The binder covers a mostly helical face of the target, an S23 ribosomal protein from the Parcubacteria group, whose sequence here may represent only one domain. A helix bearing both polar and hydrophobic side chains runs through the site, with a loop at its far end and the target's C-terminal segment alongside. The binder is an 87-residue miniprotein that lays two helices across this surface.

Target sequence: MAYFHQDLTQAKWNALPKDKQILNVASELLRARNSLAHGYDDNFHNSMDRALELIDLSLNDRQQWLGGSLKELLRFREYLAGFYQARKPADDFSKLIENFLLFHPQSSLVRL

Starting binder sequence: MDKELEEIRKEFYETLEALAKMMGITVTQEGDDEIKIVKKKKNKSKWKKKSKEYRIKLNGDDPKELFDEYDKAMDIILELHNLSDEQ

Here is the predicted structure of the unmutated complex.
């Protein structure tokens, strides 16, 4: 059972600045959206599982995720898990990804 | 070649470009076949540093091949992003 490379550890993840952690999660969410939009269910599930795992690594990075941002990330995790269980359509997923990107200071540079 | 395939290719290119822009990485179309992925180094103090440049196919003949190429491009972008800017 190996998600990602076997050398991805909590310590390696915590070494990434918060904004890099955010964009790594965003990349998995974007893979998941594209898989969902084109009917590649196995790839969708793999990308969603990876996204949730990375979010959990961030939630354990208590030096970078503190107070309000920790609460917001926990809330986002709940929304993401609910979206995943409900199998909602790809258009709703794009809005979810946009909301996640609000954690990132440069999110206004892109449209999804 | 196919309209549907071209729409998928455009979607993947736009996704890669948008994500890379947030990371300070430039993605450009190179002809019909490839994309170019570039991260420039800044703030070199005494030594010149070269930009890292990758060229990768984004011209798959079916959606699965195109998706595999997209995934490879995404991995390259993330590798460039995750490398620390050494000081």
């Amino acid at each position: 059972m190996a998600y990602f490379h076997q050398d991805l550890t909590q310590a390696k993840w915590n070494a990434l600045p918060k904004d890099k952690q955010i964009l790594n999660v965003a990349s998995e969410l974007l893979r998941a959206r594209n898989s969902l939009a084109h009917g590649y269910d196995d790839n969708f599930h793999n990308s969603m599982d990876r996204a949730l795992e990375l979010i959990d690594l961030s939630l354990n990075d208590r030096q970078q995720w503190l107070g309000g941002s920790l609460k917001e990330l926990l809330r986002f995790r709940e929304y993401l898990a609910g979206f995943y269980q409900a199998r909602k359509p790809a258009d709703d997923f794009s809005k979810l990804i946009e909301n996640f990107l609000l954690f990132h200071p440069q999110s206004s540079l892109v449209r999804l | 070649m196919d309209k549907e395939l071209e729409e998928i290719r455009k979607e993947f290119y736009e996704t890669l470009e948008a994500l890379a822009k947030m990371m300070g990485i430039t993605v450009t179309q190179e002809g019909d076949d490839e994309i170019k992925i570039v991260k420039k180094k800044k703030n070199k103090s005494k030594w010149k540093k070269k930009s890292k440049e990758y060229r990768i196919k984004l011209n798959g003949d079916d959606p699965k091949e195109l998706f595999d190429e997209y995934d490879k491009a995404m991995d390259i972008i993330l590798e460039l992003h995750n490398l620390s800017d050494e000081q």

The binder's first helix runs from the target's His38, past Asn34 and Leu30, to the hydrophobic residues Leu23 and Val110. Its second helix runs from the target's Tyr40, over Arg31 and Ser27, to Asn24 and Lys20.

All structures and outcomes described here come from computer models, and none has been measured in an experiment. Each round makes one mutation in the template, the best design so far, and compares the result with that template.

## Round 1: position 71

With serine in place of Asp71 in the binder's second helix, computed binding goes up. The aspartate forms a salt bridge with the target's Arg31, whereas serine hydrogen bonds to that arginine, partly through the backbone. Elsewhere, the binder's Ala18 loses contact with the target's Val110.

Giving up a salt bridge may cost little here because the binder's Asp75 also pairs with Arg31, and a small neutral side chain is easier to strip of water than a carboxylate. Ser71 enters the template.

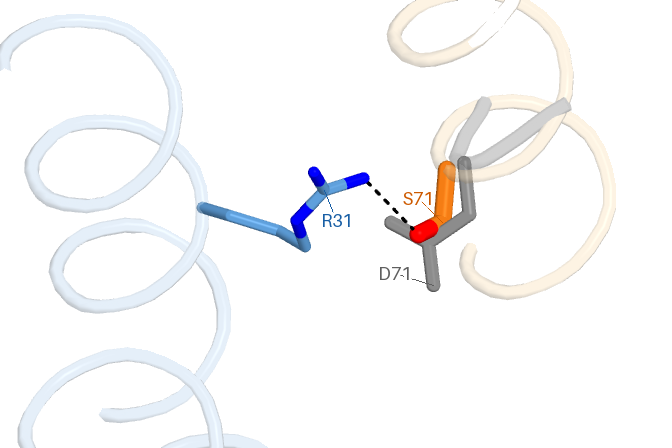
Serine in place of Asp71 beside the target's Arg31, with the old side chain gray, the new one orange and target residues blue, as in all the close-ups. Throughout, dashed lines are the polar contacts of just the one model drawn; the description keeps to bonds found in a majority of the models.

## Round 2: position 12

Arginine in place of Phe12, in the first helix, is predicted to impair binding severely. The phenyl ring rests against the target's Asn34 and His38, but the mutant cannot be placed on the target with confidence, so its contacts are unknown. One plausible explanation is that a flexible, charged chain cannot replace the ring's flat surface, particularly near a target helix that carries arginines of its own. The template keeps Phe12.

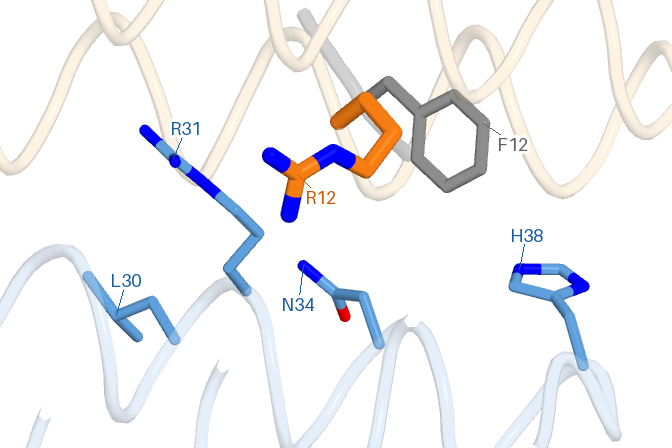
Arginine in place of Phe12, with the target's Leu30, Arg31, Asn34 and His38.

## Round 3: position 22

Computed binding goes up with leucine in place of Met22, toward the end of the first helix. Methionine lies against the target's Leu23, Leu101 and Val110. Leucine keeps Leu23 and Val110 and exchanges Leu101 for Gln106, while the binder's Ala18 settles against the target's Val110 and Leu112.

Leucine is hydrophobic like methionine but shorter and less flexible, which may let the helix sit closer to the target's C-terminal segment. Leu22 joins Ser71 in the template.

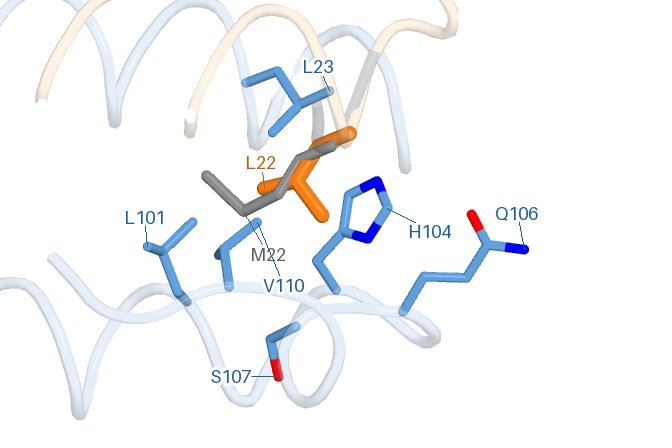
Leucine in place of Met22, among the target's Leu23, Leu101, His104, Gln106, Ser107 and Val110.

## Round 4: position 11

Isoleucine in place of Glu11, in the first helix, sends computed binding sharply down. In the template, the glutamate touches the target's Asn34 and hydrogen bonds to His38. The model finds no reliable arrangement for the mutant complex, so any explanation is tentative. Isoleucine has no polar group to offer these residues, and its branched shape is less comfortable in a helix. Glu11 stays.

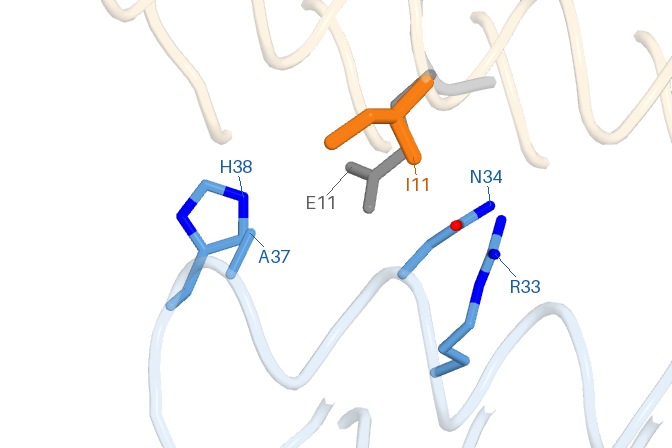
Isoleucine in place of Glu11, with the target's Arg33, Asn34, Ala37 and His38.

## Round 5: position 22

Lysine in place of Leu22 is predicted to impair binding greatly. Where leucine nestles among the target's Leu23, Gln106 and Val110, lysine only grazes Leu23 and Ser107. The neighbors suffer too: the binder's Ala18 leaves the target's Val110 and Leu112, and its Lys21 leaves Val110.

Lysine's charged tip probably resists burial in this largely hydrophobic patch, loosening the end of the helix. The template retains leucine.

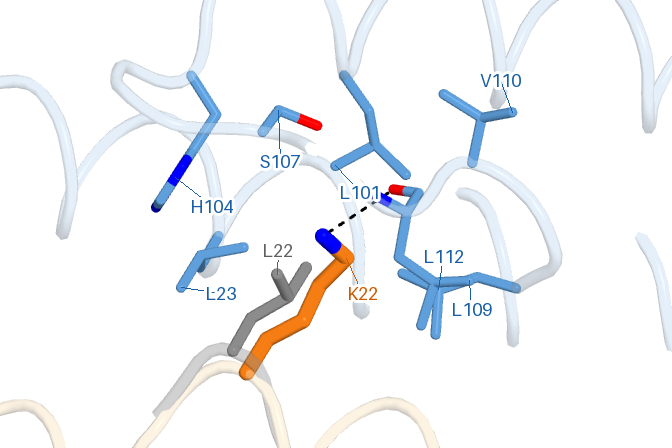
Lysine in place of Leu22, near the target's Leu23, His104, Ser107, Val110 and Leu112.

## Round 6: position 64

With tryptophan in place of Lys64, near the start of the second helix, computed binding goes down steeply. Lysine lies along the target's Tyr40 and makes a backbone hydrogen bond with it. Tryptophan still touches the tyrosine, but the hydrogen bond is gone.

Pairing aromatic rings can be favorable, yet the rigid indole may hold this end of the helix in a poorer position than the slender lysine does. Lys64 remains.

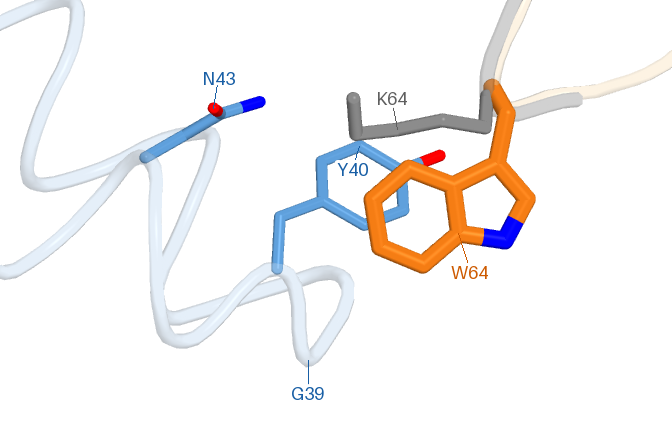
Tryptophan in place of Lys64, beside the target's Gly39, Tyr40 and Asn43.

## Round 7: position 8

Glutamate in place of Ile8, early in the first helix, leaves computed binding essentially unchanged. Both side chains lean on the target's His38, and glutamate adds a hydrogen bond to it. Farther away, the binder's Met74 gains contact with the target's Leu30, while its Leu19 loses Ser27.

At the rim of an interface, a new hydrogen bond often just replaces one made with water, which could explain the even exchange. The template keeps Ile8.

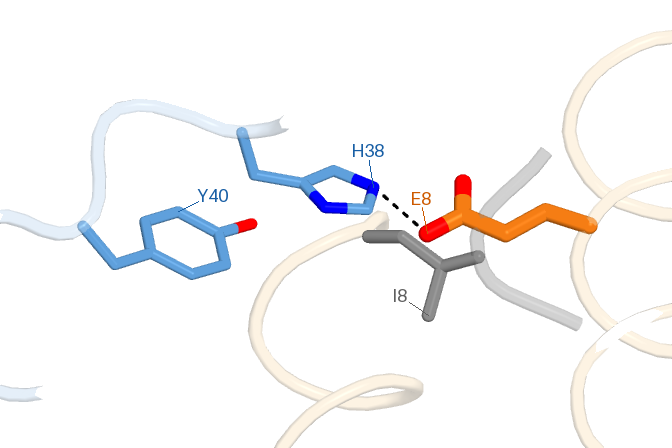
Glutamate in place of Ile8, with the target's His38 and Tyr40.

## Round 8: position 64

Glutamine in place of Lys64 is predicted to impair binding. It merely brushes the target's Tyr40 and Asn43, giving up both lysine's close contact with Tyr40 and the backbone hydrogen bond.

Glutamine fares less badly than tryptophan, but both lose that bond. Lysine's long, flexible chain may be what allows this position to lie against the ring and hydrogen bond at the same time. The mutation is set aside.

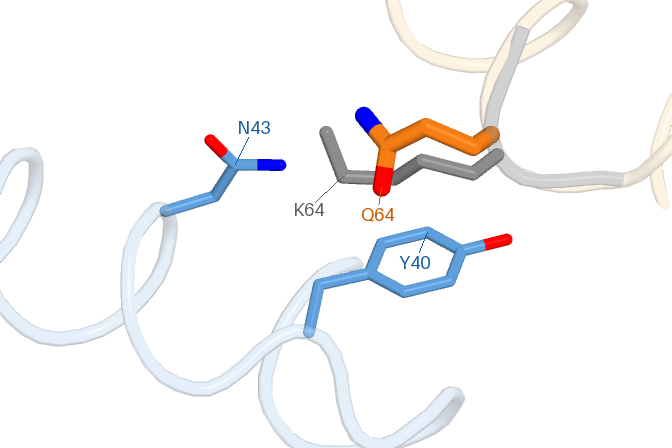
Glutamine in place of Lys64, next to the target's Tyr40 and Asn43.

## Round 9: position 85

Computed binding goes down with tyrosine in place of Asp85, in the loop after the second helix. In the template, the aspartate rests against the target's Lys20 and forms a salt bridge with it. Tyrosine makes no lasting contact with the target. The likely cost is the lost charge pairing, for which the ring provides no substitute. Asp85 is retained.

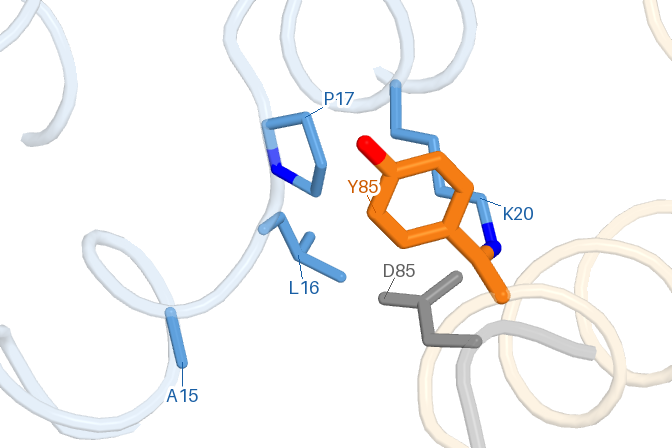
Tyrosine in place of Asp85, with the target's Ala15, Leu16, Pro17 and Lys20.

## Round 10: position 79

Alanine in place of Glu79, in the second helix, is predicted to impair binding. The glutamate has only glancing contact with the target's Ala2 and Tyr3, and alanine still skims Tyr3. So small a difference in contacts does not explain the outcome, although the loss of negative charge might matter on a face that presents Lys20 and Arg31. Glu79 stays in the template.

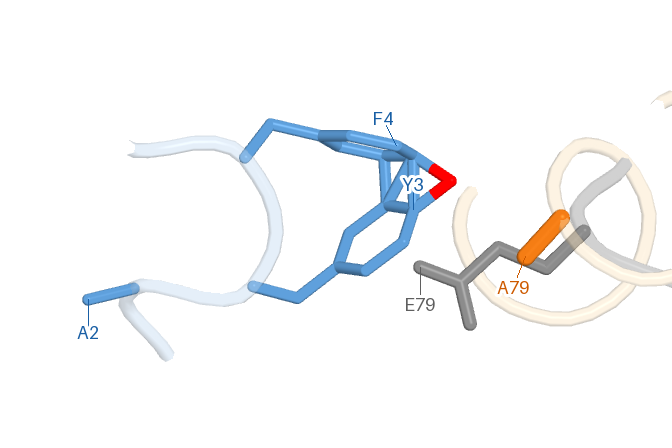
Alanine in place of Glu79, near the target's Ala2, Tyr3 and Phe4.

## Round 11: position 11

With alanine in place of Glu11, computed binding drops a long way. Alanine scarcely reaches the target's Asn34 and His38 and cannot reproduce the glutamate's hydrogen bond to the histidine. Along the same helix, the binder's Ala18 and Lys21 come away from the target's Val110, and Ala18 also loses Leu112.

Alanine suits helices well, so the loss it shares with isoleucine points to the missing polar group more than to side chain branching. The template is unchanged.

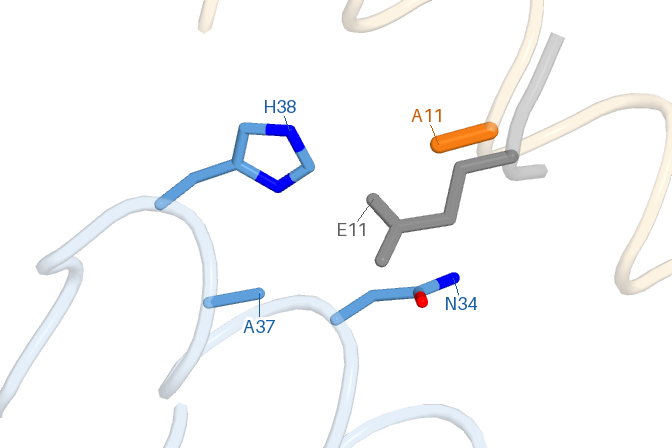
Alanine in place of Glu11, facing the target's Asn34, Ala37 and His38.

## Round 12: position 11

Lysine in place of Glu11 is predicted to impair binding heavily. The contact with the target's Asn34 and the hydrogen bond to His38 disappear, and the new positive charge sits close to the target's Arg33, where repulsion is expected.

Length and polarity alone are evidently not enough. Isoleucine, alanine and lysine all lack a side chain that accepts hydrogen bonds and carries negative charge, and either property could matter here. Glu11 is kept.

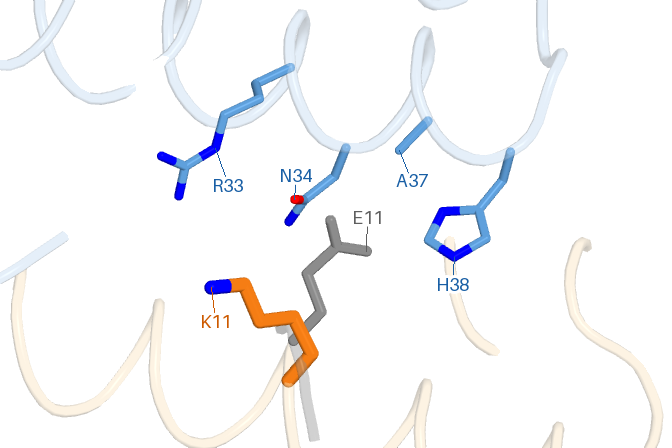
Lysine in place of Glu11, with the target's Arg33, Asn34, Ala37 and His38.

## Round 13: position 81

Asparagine in place of His81, near the end of the second helix, is predicted to improve binding. Both residues touch the target's Lys20 and make a backbone hydrogen bond with it. The differences appear on the first helix, where the binder's Leu19 now reaches the target's Leu112 and its Leu22 reaches His104.

The smaller side chain may let the binder settle more closely while preserving its hold on Lys20. Asn81 joins Leu22 and Ser71 in the template.

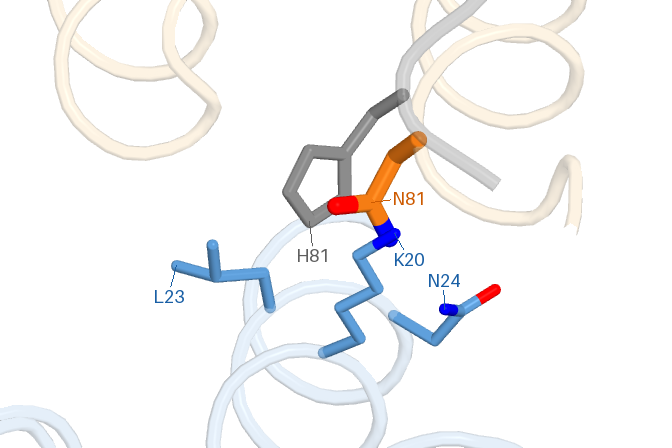
Asparagine in place of His81, beside the target's Lys20, Leu23 and Asn24.

## Round 14: position 19

Phenylalanine in place of Leu19, in the first helix, makes computed binding go down markedly. The ring keeps leucine's contacts with the target's Ser27, Leu30 and Leu112 and adds Leu23. The binder's Phe67, Met74 and Leu78 also gain contacts, with the target's Arg31, Leu30 and Leu23 respectively. However, the binder's Leu22 loses His104, and its Asn81 no longer lies against Lys20.

Shifts across both helices suggest that the ring is too bulky and displaces the binder. Added contacts need not mean a better fit, and Leu19 remains.

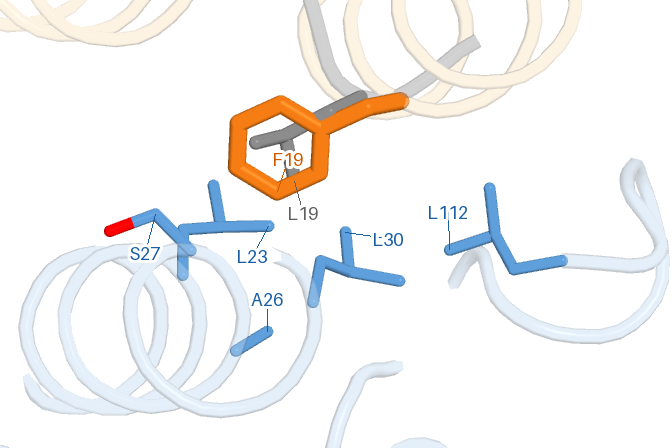
Phenylalanine in place of Leu19, among the target's Leu23, Ala26, Ser27, Leu30 and Leu112.

## Round 15: position 63

With glutamate in place of Pro63, at the start of the second helix, computed binding goes down. Both versions make a backbone hydrogen bond with the target's Tyr40, so the contacts offer no explanation. Proline often suits the first turn of a helix, and its rigidity may help to position the stretch that meets the tyrosine. The template keeps Pro63.

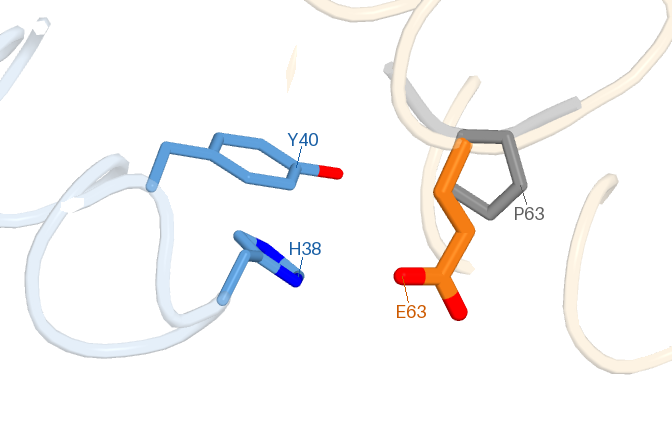
Glutamate in place of Pro63, near the target's His38 and Tyr40.

## Round 16: position 78

Proline in place of Leu78, within the second helix, is predicted to impair binding. Leucine sits firmly against the target's Asn24 and Ser27, which proline hardly meets. The binder's Phe67 shifts from the target's Asn34 to Arg31, and its Leu19 and Leu22 lose Leu112 and His104 respectively.

Proline has less reach than leucine and lacks the backbone NH needed inside a helix, so it probably both removes packing and distorts the helix. Leu78 stays.

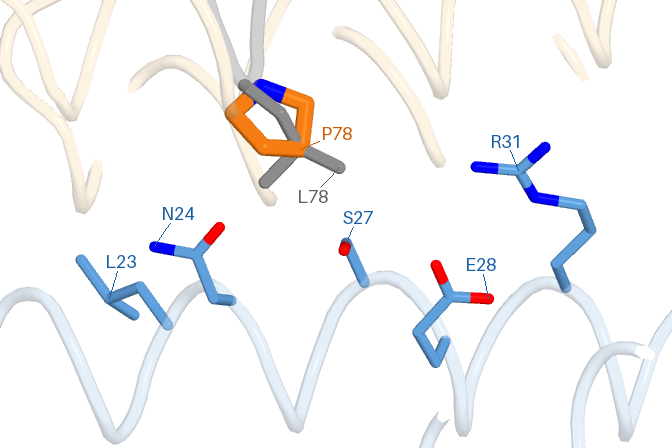
Proline in place of Leu78, with the target's Leu23, Asn24, Ser27, Glu28 and Arg31.

## Round 17: position 70

Computed binding goes far down with valine in place of Tyr70, in the second helix. Tyrosine both lies against the target's Asn34 and hydrogen bonds to it, whereas valine has no stable contact with the target. The binder's Ala18 and Leu19 lose the target's Leu112, although its Lys21 gains Leu109 and its Phe67 gains Ser35.

Valine is presumably too short to span the gap, and it has no hydroxyl. This mutation cannot separate the value of the ring from that of the hydrogen bond. Tyr70 is retained.

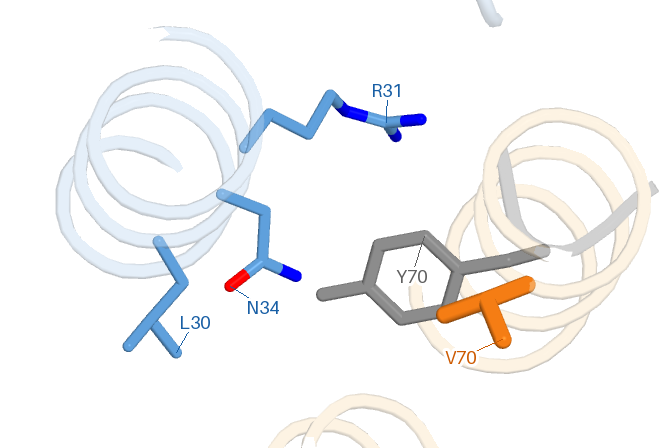
Valine in place of Tyr70, with the target's Leu30, Arg31 and Asn34.

## The resulting design

The best design overall carries leucine in place of Met22, serine in place of Asp71 and asparagine in place of His81. Its computed binding is far better than that of the starting design, and its interface is modelled with confidence.

Final binder sequence: MDKELEEIRKEFYETLEALAKLMGITVTQEGDDEIKIVKKKKNKSKWKKKSKEYRIKLNGDDPKELFDEYSKAMDIILELNNLSDEQ

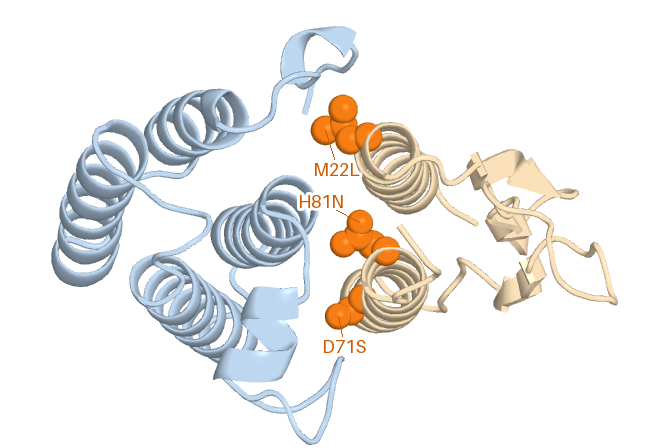
The whole final complex, with the target pale blue, the binder pale orange and the side chains that differ from the start shown as orange spheres.

## What this target wants from a binder

Around the target's Asn34 and His38, the predictions favor an aromatic ring at binder position 12, tyrosine at 70 and glutamate at 11, which hydrogen bonds to Asn34 in the final model. Position 8, at the rim, accepts isoleucine or glutamate. Beside the target's Tyr40, proline at 63 and lysine at 64 are preferred.

Over the target's Leu23, Leu30, Val110 and Leu112, the predictions favor moderately sized hydrophobic side chains, with leucine at binder positions 19 and 22. Leucine also suits position 78, against the target's Asn24 and Ser27. The target's Arg31 is served by a small polar serine at 71 alongside the untested Asp75, and its Lys20 by asparagine at 81. Acidic residues at 79 and 85 are worth keeping, although neither is a firm contact in the final model.

The predictions argue against positive charge at binder positions 11, 12 and 22, bulky rings at 19 and 64, short nonpolar side chains at 11 and 70, and proline at 78 inside the helix. Overall they favor a close fit, achieved with modest side chains that leave the key hydrogen bonds intact.